# Fitting two helices to an archaeal UPF0251 protein

A greasy surface with polar edges asks two things of a binder. It has to cover the hydrocarbon closely, and it has to accommodate the charges and backbone groups nearby, which are costly to pull away from water. The site on the archaeal UPF0251 protein HN935_02710 poses this problem, with phenylalanines and isoleucines lying beside charged side chains and loops.

Target sequence: MVRPCVRRRVRGKPNSSYFKPAGIRMIDLKESVLDMSEFEAIRLVDSLGISQEEAGAKMKISQSTLSRVLKNGRKKISDAIVGGMAIRIEGN

Starting design, a 92-residue minibinder: HEEEEENLQLDLLAIIAPVFRDFMDDFKDGKAVISPSERRKILTNAENLLSEVRRLLRMHENGEADFSPSQIEALKKEERNMEKFIKFLKSQ

Computed backbone of the complex, before any changes:
């Protein structure tokens, strides 16, 4: 009784690199895929508060490339939330 | 030692959450109007994020995750922000 089928190992291991709206069937689900550069850039700048100059240096890319990567990644997240899409990190 | 998966999920939530704050600010400033369908999708995504934040906090409380004090403070702040956003959105 203490471990019903809904509570097995599967319940403790959701796809941690995956964020999806509830109530949408997988066959109908559209995905927005963040590539690793987009994820890392947003994490450094928007989550950790690191300057774009410093984030570019950490990622070994130019500031102009970082700015474009940030813009693209942020747009993907916003579109997914408004449009009811899943968000997945590249490579999972 | 499973902290790496929880840290990745924490990082993913941290890059998604600011988008909800942007939506809230835009609504309060009168810059955006959303359809009932879009409101439901945004609300569902906000509830999913809140559920994940609460799951991570409970894992730390149970000793199943080992988050730093700053990570816990960030999660608790996000919990409060998402509760506020959901209440605001439901009142529209």
């Amino acid at each position: 009784m203490v471990r019903p089928c809904v509570r097995r190992r599967v319940r403790g291991k959701p796809n941690s690199s995956y964020f999806k709206p509830a109530g949408i069937r997988m066959i109908d689900l559209k995905e927005s895929v963040l590539d690793m550069s987009e994820f890392e850039a947003i994490r450094l700048v928007d989550s950790l508060g690191i300057s774009q100059e410093e984030a570019g240096a950490k990622m070994k890319i130019s500031q102009s490339t970082l700015s474009r990567v940030l813009k693209n990644g942020r747009k993907k997240i916003s579109d997914a939330i408004v449009g009811g899409m899943a968000i997945r990190i590249e490579g999972n | 030692h499973e902290e790496e998966e929880e840290n990745l999920q924490l990082d993913l939530l941290a890059i998604i959450a600011p988008v909800f704050r942007d939506f809230m600010d835009d609504f309060k400033d009168g810059k955006a109007v959303i359809s009932p369908s879009e409101r439901r999708k945004i609300l569902t995504n906000a509830e999913n994020l809140l559920s994940e934040v609460r799951r991570l906090l409970r894992m730390h409380e149970n000793g199943e995750a080992d988050f730093s004090p700053s990570q816990i403070e960030a999660l608790k702040k996000e919990e409060r922000n998402m509760e506020k956003f959901i209440k605001f959105l439901k009142s529209q």

The binder's first helix crosses target F19, F39 and I77, while its second meets target F19 and the helix end at I81 to G83. All structures and binding changes here are computed, not measured. Each variant is compared with the parent, the best design up to that point.

## The first helix near the polar rim

For P18→T, the predicted effect on binding is unfavorable. Binder P18 has no consistent target contact, and the threonine variant cannot be placed with confidence, so contacts offer no explanation. The parent stays.

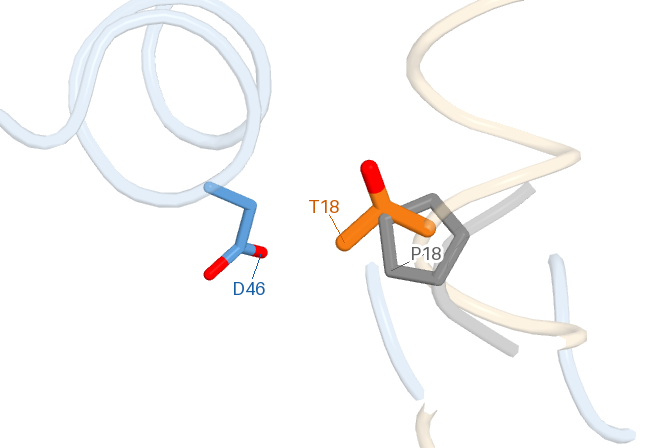
P18→T near target D46, with the old side chain gray, the new one orange and target residues blue. In every panel, a dashed line is a polar contact in that particular model; the text follows the consensus of the predictions, so the two can differ.

With A14→I, computed binding decreases. The binder's alanine only grazes target S47, and with the larger isoleucine no reliable pose emerges, leaving the cause open. The edit is dropped.

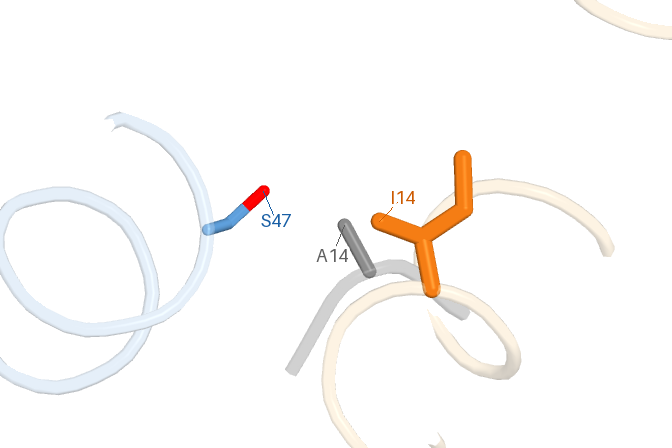
A14→I beside target S47.

## The end of a target helix

K41→N brings a large predicted gain in affinity. The binder's lysine rests against target G83, whereas asparagine contacts target V82 and G84 and hydrogen-bonds to the V82 backbone. Helix ends expose carbonyls that lack partners within the helix, and a short amide probably serves one better than a long, flexible lysine does. This variant becomes the parent.

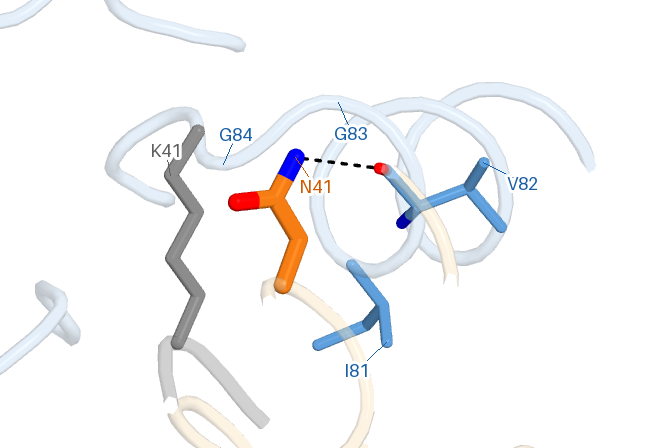
K41→N with target I81, V82, G83 and G84.

## Across the hydrophobic face

With L8→V + I16→V + N45→G, modelled engagement likely remains steady. Binder position 8 lets go of target S17, F39 and I89, position 16 keeps only target F19, and glycine gives up the hydrogen bond to target I81's backbone. New contacts, including binder F23 with target S78 and binder T44 with target P21, may compensate. The parent is unchanged.

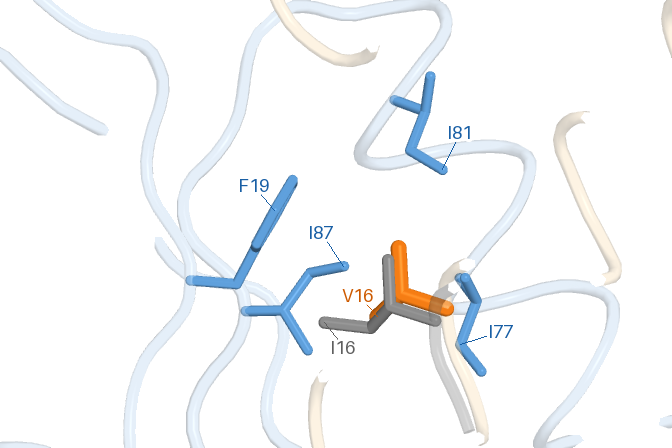
I16→V with target F19, I77, I81 and I87.

After I15→V, the modelled interface is plausibly more stable. One carbon shorter, the binder's valine keeps target F39, I42 and R43 but no longer reaches I77. Binder P18 now meets target D46, so the smaller side chain may let the helix settle differently. V15 is carried forward.

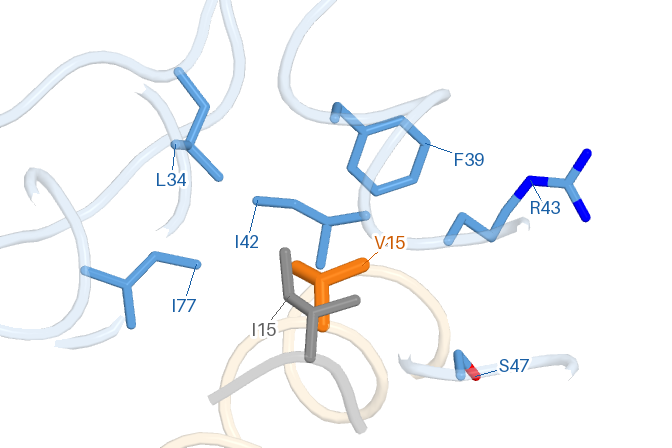
I15→V among target L34, F39, I42, R43, S47 and I77.

For L12→F, the prediction is strongly unfavorable. The binder's leucine touches target S17, Y18 and I89, and the ring trades S17 for F19 and I87. Meanwhile, binder L13 loses target F19 and binder I16 loses target I77. Perhaps this parent accommodates the ring at its neighbors' expense. L12 stays.

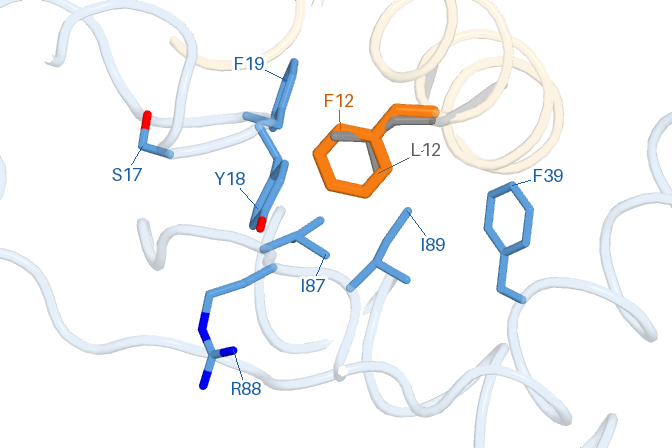
L12→F with target S17, Y18, F19, F39, I87, R88 and I89.

E2→D + D11→N + L49→F leaves computed binding about the same. Binder position 2 remains off the interface, position 11 still meets target F39 without its charge, and position 49 still meets target F19. The edited positions keep their partners, and none of the edits is retained.

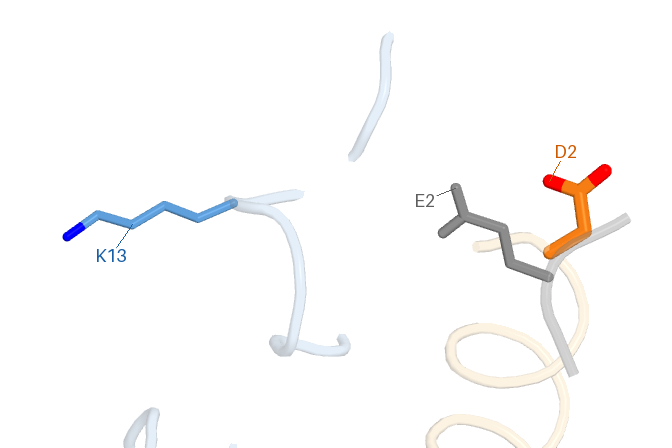
E2→D with target K13.

The predicted outcome of D11→Y + V15→R + E38→D is a large loss of affinity. In the parent, binder D11 touches target F39, V15 touches target F39, I42 and R43, and E38 touches target V82. The variant has no dependable pose. Putting arginine into a greasy spot beside target R43 is a reasonable suspect, but the three edits cannot be separated. All are discarded.

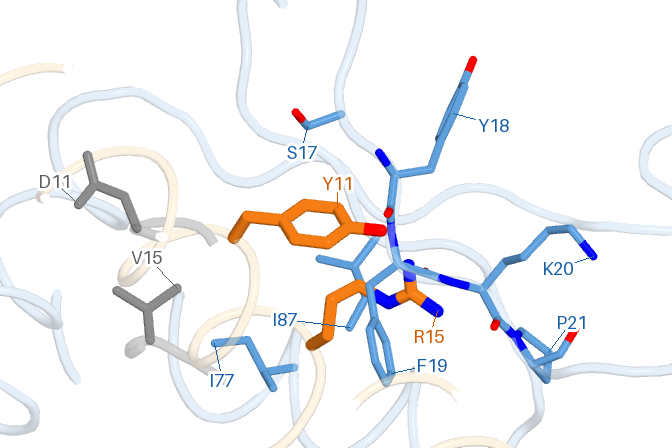
V15→R and D11→Y, with the variant laid onto the parent's pose, shown with target S17, Y18, F19, K20, P21, I77 and I87.

## Around the target's F19 loop

With Q9→M + N45→Y, modelled engagement likely fades sharply. Binder position 9 stays marginal, brushing target Y18 and F19 instead of S17 and Y18. Tyrosine at 45 adds target P21 and I87 to F19 and I81, and moves the backbone hydrogen bond from target I81 to M85. However, binder N48 loses its bond to target K20's backbone, and binder L13 loses target F19, which may offset the extra coverage. The parent stands.

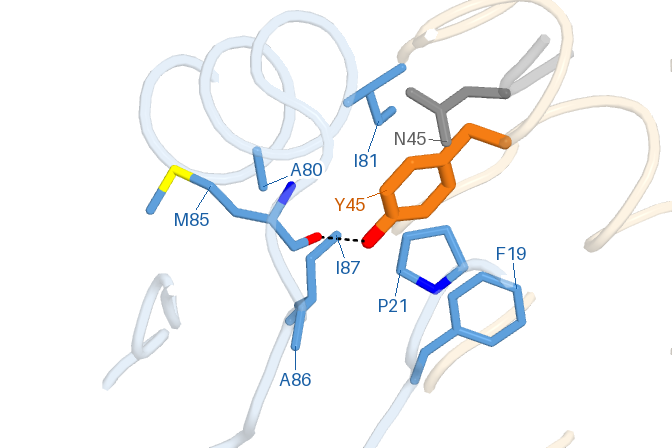
N45→Y with target F19, P21, A80, I81, M85, A86 and I87.

After L12→F + P18→T, the computed interface is plausibly more stable. The binder's ring now keeps all of leucine's partners, target S17, Y18 and I89, and adds F19, F39 and I87. Threonine retains proline's contact with target D46 and adds S47.

Each edit fared worse alone, although P18→T was tried on an earlier parent. Proline cannot donate a backbone hydrogen bond and tends to bend a helix, so replacing it may help the ring find its seat. Both edits join the parent.

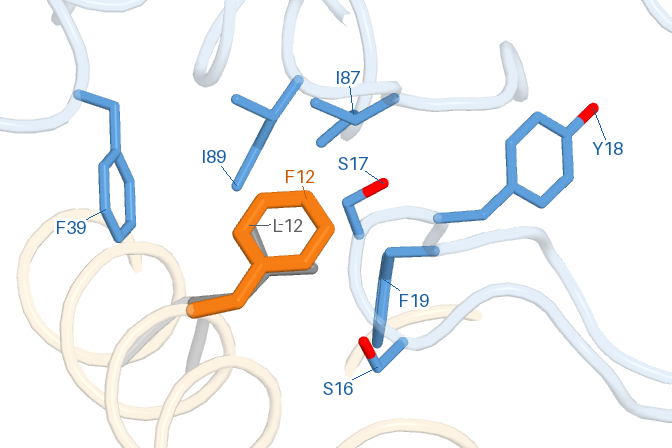
L12→F among target S16, S17, Y18, F19, F39, I87 and I89.

For N45→Y alone, the predicted call is unfavorable. The binder's tyrosine again swaps the bond to target I81's backbone for one to M85, and it adds contacts with target P21, G84, M85 and I87. That wider footprint does not explain the decline. N45 stays.

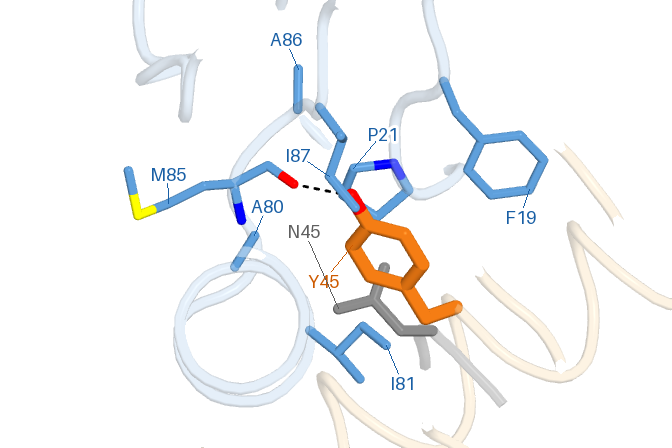
N45→Y against target F19, P21, A80, I81, M85, A86 and I87.

## The edges of the site

E5→R produces essentially no change in computed binding. Both binder side chains merely skim target S16, so the reversed charge probably faces mostly water. The parent keeps E5.

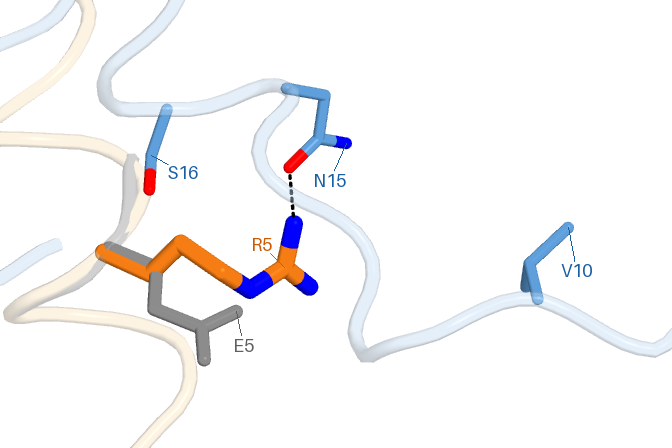
E5→R with target V10, N15 and S16.

Q9→W + I42→F gives a large predicted loss of affinity. Binder position 9 moves from target S16 to P14, and position 42 keeps target I81 but loses V82. The pose shifts, breaking binder R21's hydrogen bond to the target D46 backbone and bringing binder D22 near that aspartate's like charge. Either bulky ring could be responsible, and neither is kept.

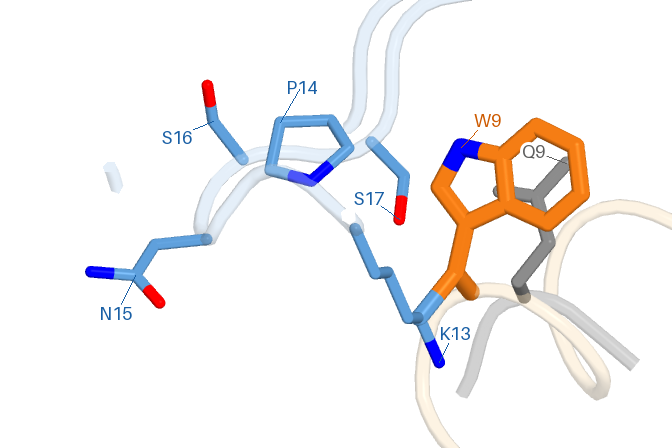
Q9→W with target K13, P14, N15, S16 and S17.

## Between the target's two loops

With A14→I + N45→Y + N48→T, modelled engagement likely intensifies. Binder I14, like the alanine, hardly reaches target S47. Y45 spreads over target F19, P21, A80, I81, G84 and I87, bonding to the M85 backbone where asparagine bonded to I81. T48 keeps target F19, adds P21 and shifts its backbone hydrogen bond from target K20 to A22. Elsewhere, binder T18 now hydrogen-bonds to target S47.

The compact threonine may suit a neighboring tyrosine better than asparagine does, though this variant cannot apportion the credit. All three edits are carried forward.

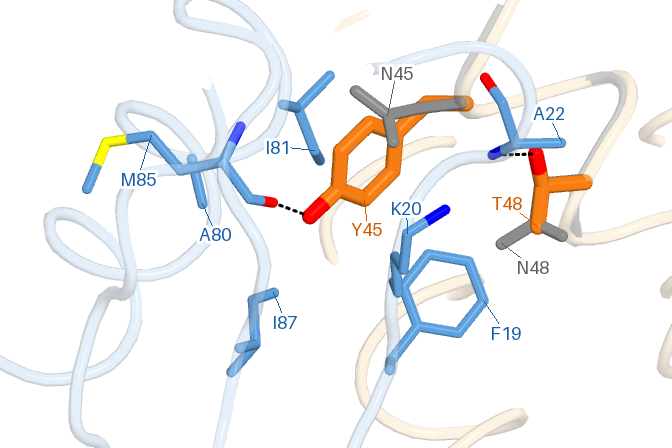
N45→Y and N48→T with target F19, K20, A22, A80, I81, M85 and I87.

After the reversion Y45→N, the predicted interface is plausibly less stable. The binder's asparagine regains the bond to target I81's backbone but otherwise touches only target F19, and binder T48 loses target P21. Tyrosine therefore contributes in this parent despite costing the previous one, which suggests that its value depends on the accompanying edits. Y45 stays.

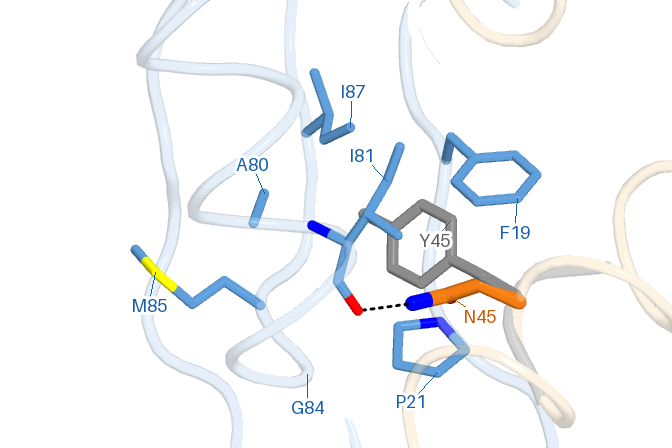
Y45→N with target F19, P21, A80, I81, G84, M85 and I87.

## Between the target's helices

For V19→M, the computed effect on binding is strongly unfavorable. The binder's valine sits against target I77 and S78. Methionine keeps I77, loses S78 and stretches toward target I42, D46 and R74, possibly crowding charged groups that prefer water. V19 remains.

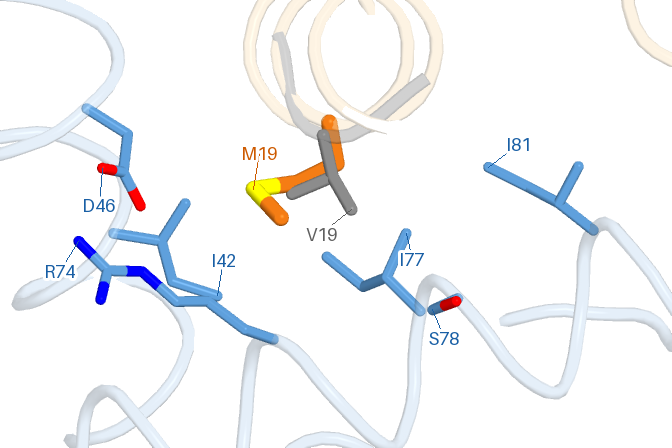
V19→M among target I42, D46, R74, I77, S78 and I81.

## What this target wants

The best design overall carries L12→F, A14→I, I15→V, P18→T, K41→N, N45→Y and N48→T. It has a confidently modelled interface and is predicted to bind far better than the start.

Final design: HEEEEENLQLDFLIVIATVFRDFMDDFKDGKAVISPSERRNILTYAETLLSEVRRLLRMHENGEADFSPSQIEALKKEERNMEKFIKFLKSQ

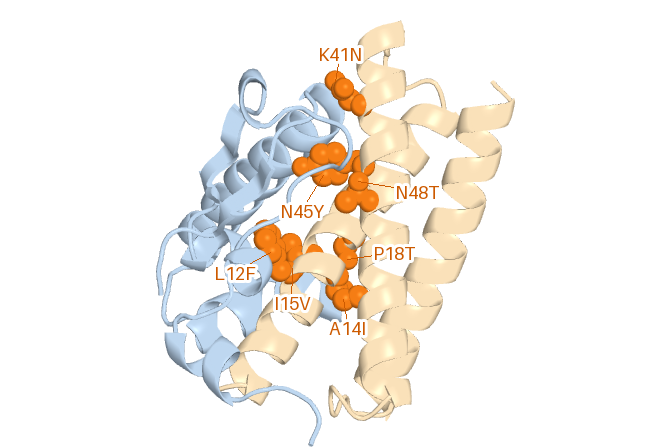
The final complex, with the target pale blue, the binder pale orange and side chains that differ from the start as orange spheres.

On the binder's first helix, the predictions favor compact hydrophobic residues: valine at 15 against target F39, I42 and R43, and valine at 19 against target I77 and S78. Phenylalanine at 12 covers the patch around target F19, F39 and I87, but is favored only alongside threonine at 18, which faces target D46 and S47.

On the second helix, they favor side chains that hydrogen-bond to exposed target backbone. Asparagine at 41, bonded to target V82, gives the clearest single predicted gain. Tyrosine at 45 bridges the target's loops and bonds to M85, but helps only in the design that also has binder I14 and T48, the latter bonded to target A22.

The predictions argue against a long side chain at binder position 19, and against the combinations that put arginine at 15 or large rings at 9 and 42. They also discourage choosing a residue for its footprint alone, since a ring that covers more of this target improves predicted binding only when the rest of the binder suits it.